The target is an Rhs element Vgr protein from Cytophagales.

Target sequence: MEVGPGSTLILSEQAKKKPALYIGPGAQLVVKKGGTLELQPHTKVTIAGQLIVEEGAHFDRSPLAEVQQLGTDKLRAK

Starting nanobody sequence: QVQLQESGGGLVQAGGSLRLSCAASGSGRSIFSMGWYRQAPGKQREFVAISDRSVIEYAGSVKGRFTISRDNAKNTVYLQMNSLEPEDTAVYYCNVNQNNREYWGQGTQVTVSA

Every structure and outcome here is a computed prediction, and none has been confirmed by experiment.

The first trial changes the binder's asparagine 100 to arginine (numbering runs sequentially along each chain, with no antibody scheme). Asn100, in CDR3, rests against target Phe59 and shares a backbone-to-backbone hydrogen bond with it. The variant is inferior by the score, so the starting design remains the running best. No reliable binding pose emerges. Arginine has the same backbone atoms to offer, so the trouble probably lies in accommodating its long side chain.

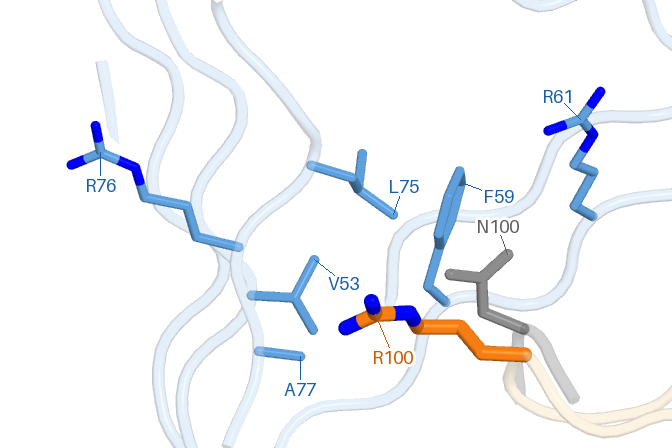
Asparagine 100 (old side chain, gray) to arginine (new, orange), with target residues including Phe59, Arg61 and Leu75 in blue. Each close-up shows one of several predicted models, with close polar atoms joined by dashes; some don't hold up in repeat predictions, and the text doesn't count them.

The next trial takes the same Phe59 partner in another direction, asparagine 100 to aspartate. By the score this is level with the running best, and it is not kept. Asp100 preserves both contacts with Phe59 and adds a salt bridge to target Arg61. Its close resemblance in shape to asparagine likely explains the fit, while the cost of stripping water from the charges may cancel the benefit of pairing them.

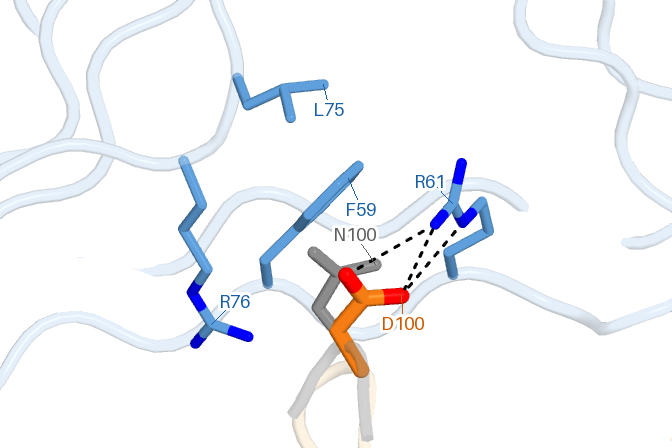
Asparagine 100 to aspartate, beside target Phe59, Arg61, Leu75 and Arg76.

Two binder substitutions come together next: serine 33 to threonine in CDR1 and glutamate 57 to lysine in CDR2. Ser33 only grazes target Pro63, whereas Glu57 hydrogen-bonds to target His42 and lies against Leu64. The pair proves inferior by the score, and the binder can no longer be placed with confidence. Lysine cannot accept a hydrogen bond from histidine as glutamate can, but the added bulk at position 33 could also be responsible.

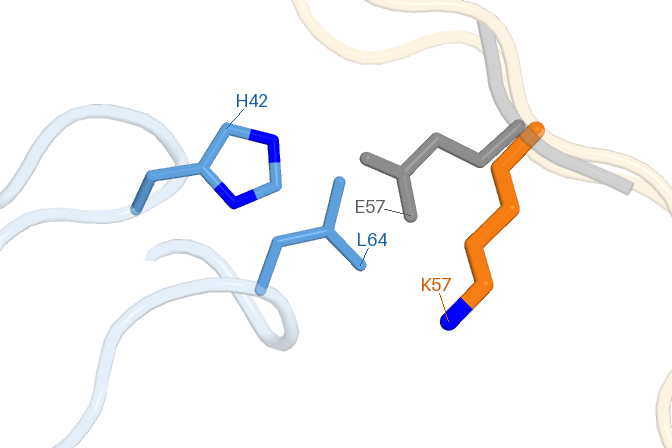
Glutamate 57 to lysine, with target His42 and Leu64.

In CDR1, the following trial changes arginine 29 to isoleucine. Arg29 lies along target His58 and forms a salt bridge with Asp60. The result is inferior to the running best by the score, with a pose too uncertain to read. A short, branched hydrocarbon cannot pair with a carboxylate, so losing the salt bridge is a plausible cause.

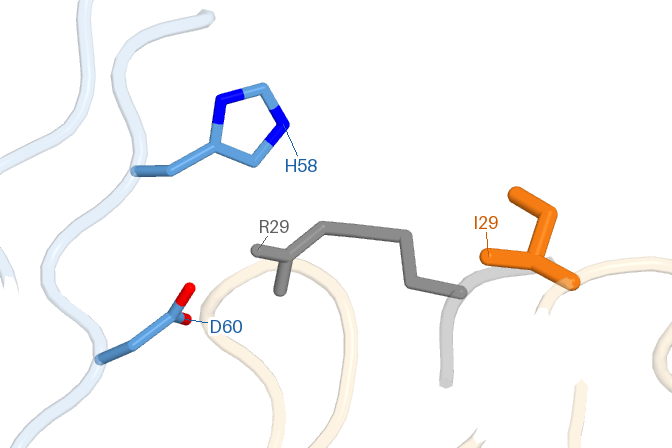
Arginine 29 to isoleucine, near target His58 and Asp60.

Another trial combines arginine 29 to valine with serine 33 to asparagine, altering the binder's contacts with target His58 and Asp60 and its glancing approach to Pro63. This design is inferior by the score and has no dependable pose. Valine, like isoleucine, lacks arginine's reach and charge, although its effect cannot be separated from that of Asn33.

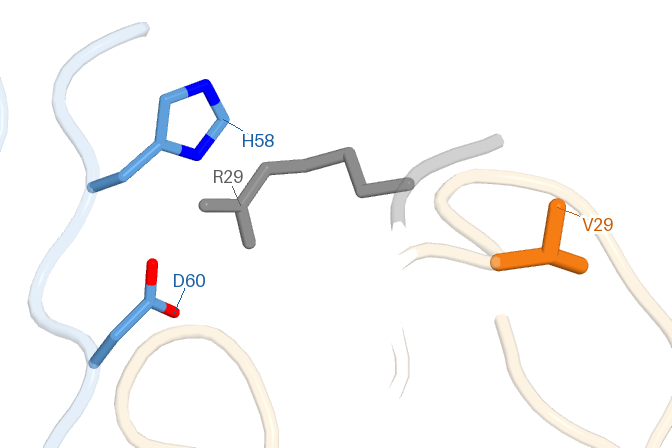
Arginine 29 to valine, laid onto the earlier design's pose beside target His58 and Asp60.

Serine 33 to isoleucine is then paired with arginine 53 to tyrosine. Binder Ser33 sits at the edge of target Pro63, and Arg53, in CDR2, leans on target Glu38 and Gln40, making a salt bridge with the glutamate. By the score, the combination is inferior. The prediction settles on no clear arrangement, which could reflect the missing charge pair, crowding at position 33, or both.

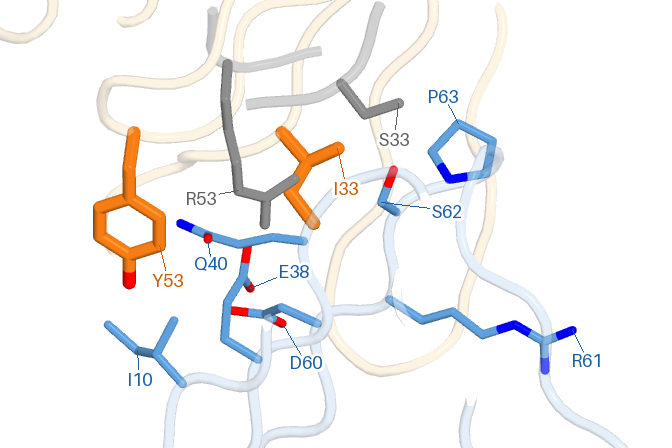
Serine 33 to isoleucine and arginine 53 to tyrosine, with target residues including Glu38, Gln40 and Pro63.

The next substitutions are valine 55 to isoleucine in CDR2 and asparagine 97 to glutamine in CDR3. Each old residue touches a target proline, Val55 meeting Pro41 and Asn97 meeting Pro63. The variant is far inferior by the score, and its contacts cannot be assigned reliably. Both changes keep the chemistry and add a carbon, which suggests that at least one of these sites has little spare room.

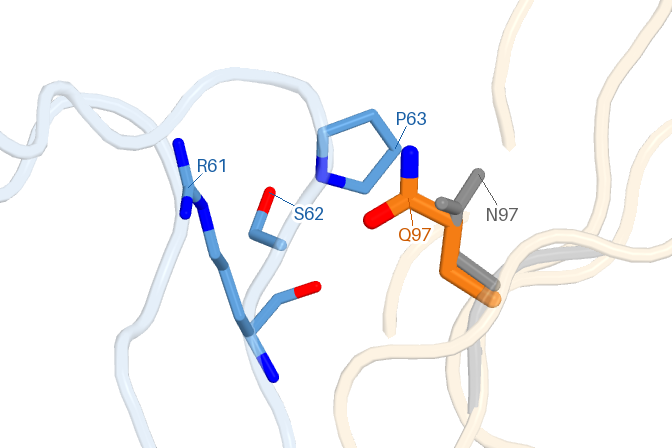
Asparagine 97 to glutamine, alongside target Arg61, Ser62 and Pro63.

Still working from the starting design, a trial changes valine 55 to threonine and asparagine 95 to threonine. Val55 rests on target Pro41, while Asn95, in CDR3, has no consistent target contact. This design is superior by the score and becomes the running best, carrying both substitutions forward.

Thr55 still meets Pro41, and Thr95 still lacks a steady partner. Elsewhere, binder Arg29 gains a hydrogen bond to target His58, binder Phe32 gains contact with target Arg61 and Ser62, and binder Asp52 loses contact with Pro41. Threonine keeps roughly valine's shape while adding a hydroxyl, which may suit a partly exposed site. The scattered changes suggest a small reseating of the loops, but either substitution could be its source.

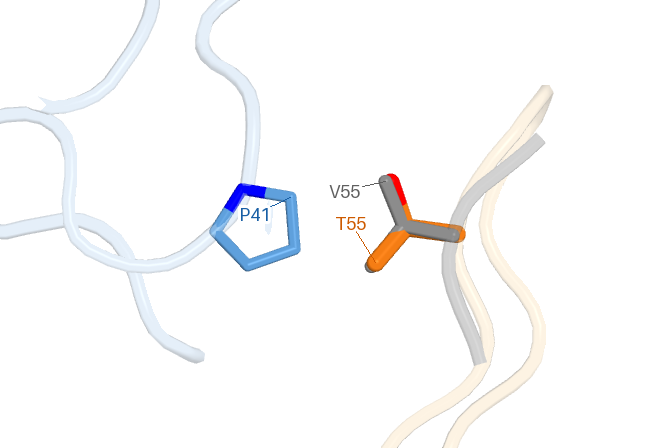
Valine 55 to threonine at target Pro41, with the old binder laid onto the new pose.

On this background, phenylalanine 32 to tyrosine is tried with asparagine 97 to glutamine. Phe32, in CDR1, nestles among target Glu38, Asp60, Arg61 and Ser62, and binder Asn97 touches target Pro63. The outcome is far inferior by the score, with no trustworthy pose. Both side chains grow, so crowding is a reasonable guess. Gln97 has now appeared in two large setbacks, but always with another substitution that could account for the loss.

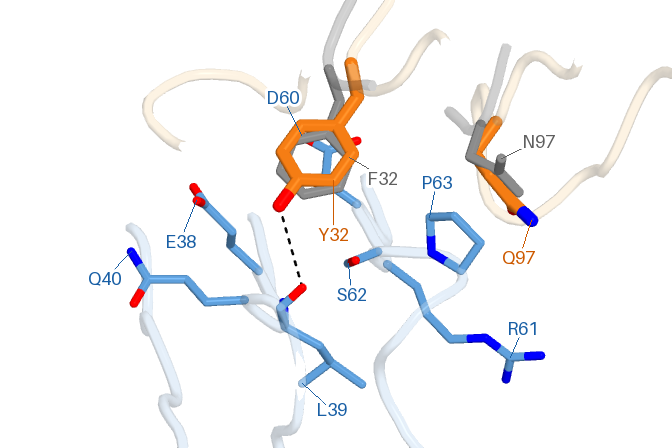
Phenylalanine 32 to tyrosine and asparagine 97 to glutamine, with target Glu38 to Gln40 and Asp60 to Pro63.

Asparagine 100 to leucine returns to the CDR3 residue that lies against target Phe59 and bonds to its backbone. By the score it is far inferior to the running best, and the binder's placement becomes uncertain. Leucine is close to asparagine in size, but nonpolar and bulkier at its branch. Taken with arginine and aspartate, it suggests that this position prefers a short, flat, polar side chain, even next to an aromatic ring.

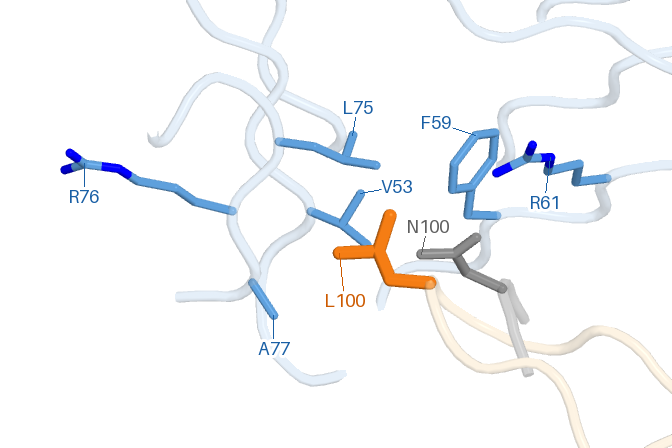
Asparagine 100 to leucine, with target residues including Val53, Phe59, Arg61 and Leu75.

Serine 33 to aspartate changes, on its own, the CDR1 residue that just brushes target Pro63. The design comes out far inferior by the score, and no convincing complex is predicted. A larger, charged group may be hard to fit or keep hydrated here. A residue that makes little contact is not necessarily free to vary.

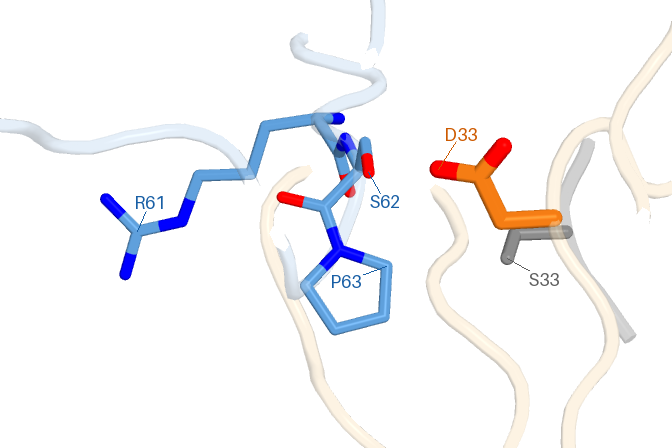
Serine 33 to aspartate, facing target Arg61, Ser62 and Pro63.

The next trial changes glycine 28 to aspartate in CDR1 and glutamine 98 to aspartate in CDR3. Gly28 has no regular target partner, and Gln98 only skims target Phe59 and Asp60. The pair is superior by the score, and both substitutions join the running best.

Asp28 makes no steady contact either, while Asp98 sits near the like charge of target Asp60, which would normally be unfavorable. Binder Arg53 also stops packing against target Glu38. These contacts do not explain the gain, and neither substitution can be credited alone.

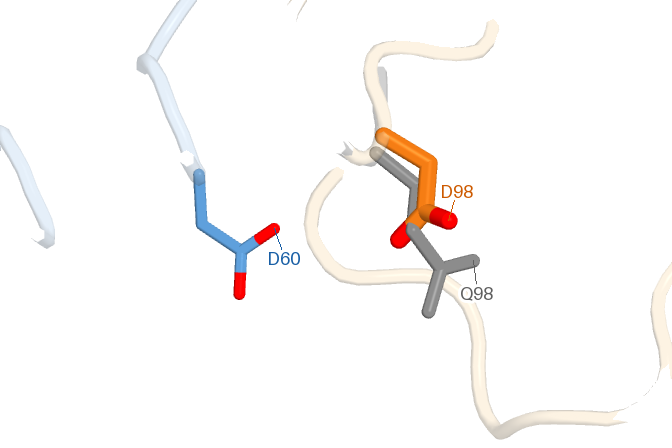
Glutamine 98 to aspartate, next to target Asp60.

With serine 33 to lysine, a positive charge replaces the binder's small neighbor of target Pro63. This variant is far inferior by the score and yields no credible pose. Since both charges fare badly, as does every combination that enlarges this residue, limited space is a likelier explanation than the sign of the charge.

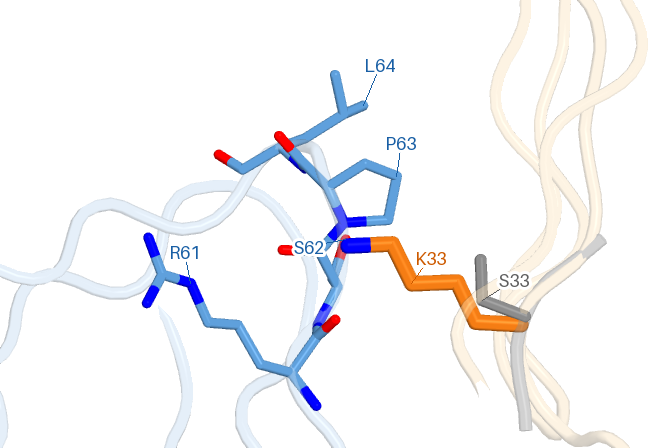
Serine 33 to lysine, laid onto the earlier design's pose near target Arg61 to Leu64.

Within CDR2, isoleucine 50 to phenylalanine is combined with aspartate 52 to glutamate. Ile50 covers target Pro63 and Leu64, and Asp52 hydrogen-bonds to target Ser62. The variant is about equal by the score, so the running best stands. Phe50 touches Pro63 but not Leu64, while Glu52 keeps the hydrogen bond and also presses against Ser62. Binder Glu57 shifts its packing from target His42 to Pro41. The larger residues appear to be accommodated, with gains and losses that may offset each other.

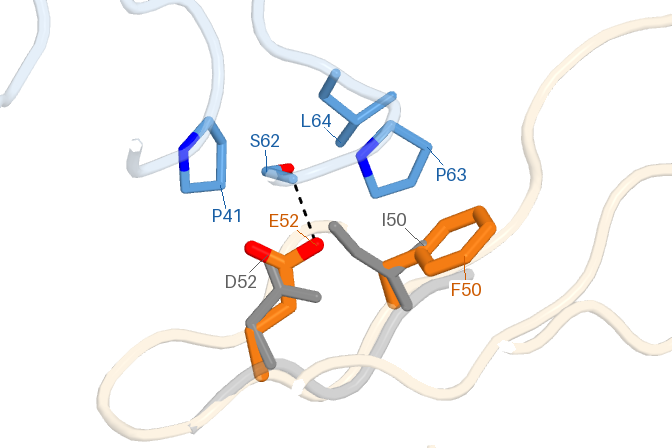
Isoleucine 50 to phenylalanine and aspartate 52 to glutamate, with target Pro41, Ser62, Pro63 and Leu64.

Phenylalanine 32 to tyrosine is now tried alone, adding a hydroxyl to the binder ring that sits among target Glu38, Asp60, Arg61 and Ser62. By the score, the change is far inferior. Yet Tyr32 keeps those contacts and adds a hydrogen bond to the backbone of target Leu39, and binder Asn100 gains one to target Arg61. The contacts alone do not account for the drop, though burying the hydroxyl may cost more than its bond returns. The earlier pairing of Tyr32 with Gln97 therefore says little about position 97.

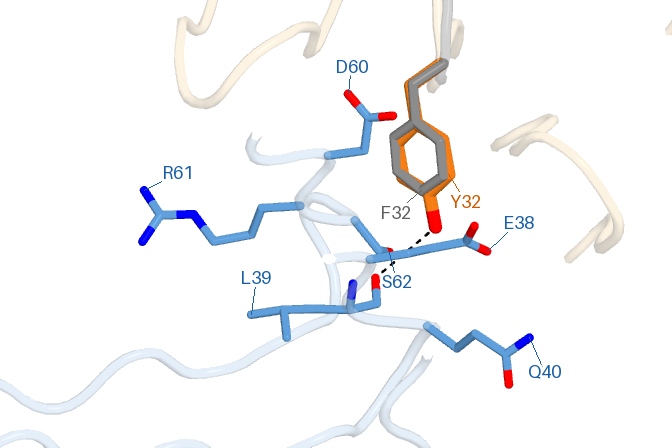
Phenylalanine 32 to tyrosine, amid target Glu38, Leu39, Gln40, Asp60, Arg61 and Ser62.

Aspartate 52 to glycine removes the CDR2 side chain that hydrogen-bonds to target Ser62. The design is superior by the score and becomes the running best. Gly52 has no steady target contact, but binder Thr55 now reaches target Gln40, and binder Glu57 trades packing on target His42 for Pro41 while keeping its hydrogen bond to the histidine. Aspartate and glutamate both bond to Ser62, so that bond seems dispensable. Shedding a charged side chain, or freeing the backbone, may let the loop settle more comfortably.

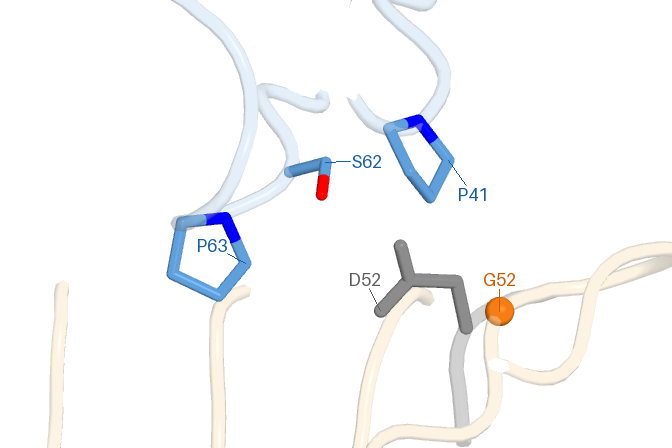
Aspartate 52 to glycine, near target Pro41, Ser62 and Pro63.

This design is the best overall. It carries glycine 28 to aspartate, aspartate 52 to glycine, valine 55 to threonine, asparagine 95 to threonine and glutamine 98 to aspartate. It is far superior to the start by the score, although its interface is predicted with only moderate confidence.

Final nanobody sequence: QVQLQESGGGLVQAGGSLRLSCAASGSDRSIFSMGWYRQAPGKQREFVAISGRSTIEYAGSVKGRFTISRDNAKNTVYLQMNSLEPEDTAVYYCTVNDNNREYWGQGTQVTVSA

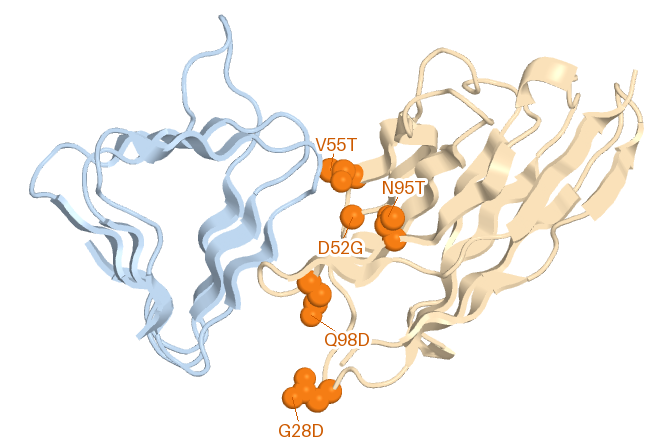
The whole final complex, with the target in pale blue, the binder in pale orange and side chains that differ from the start as orange spheres.

The predictions favor a binder that engages two stretches of this target, Glu38 to His42 and His58 to Leu64. The target's acids call for long, positive side chains: binder Arg29 pairs with Asp60, and binder Arg53 with both Glu38 and Asp60, though only position 29 is tested alone. At binder position 32, a plain phenyl ring is favored for spanning the two stretches. In CDR3, Asn99 and Asn100 hydrogen-bond to the backbone of target Phe59, and position 100 does best with asparagine or aspartate.

Target Pro63 and Leu64 offer a nonpolar surface, met by binder Ile50, with Asn97 on the proline and framework Phe47 on the leucine. Along target Gln40 to His42, the favored CDR2 presents polar Ser54, Thr55 and Glu57, with glycine at position 52. The binder's Thr55 with Thr95, and Asp28 with Asp98, are supported only as pairs.

The predictions argue against enlarging binder Ser33, adding a hydroxyl to Phe32, swapping Arg29 for a short hydrocarbon, or placing arginine or leucine at position 100. Lysine at 57, tyrosine at 53, isoleucine at 55 and glutamine at 97 are suspect, though seen only in combinations. Overall, they favor keeping the arginine salt bridges and a close fit over simply adding polar contacts.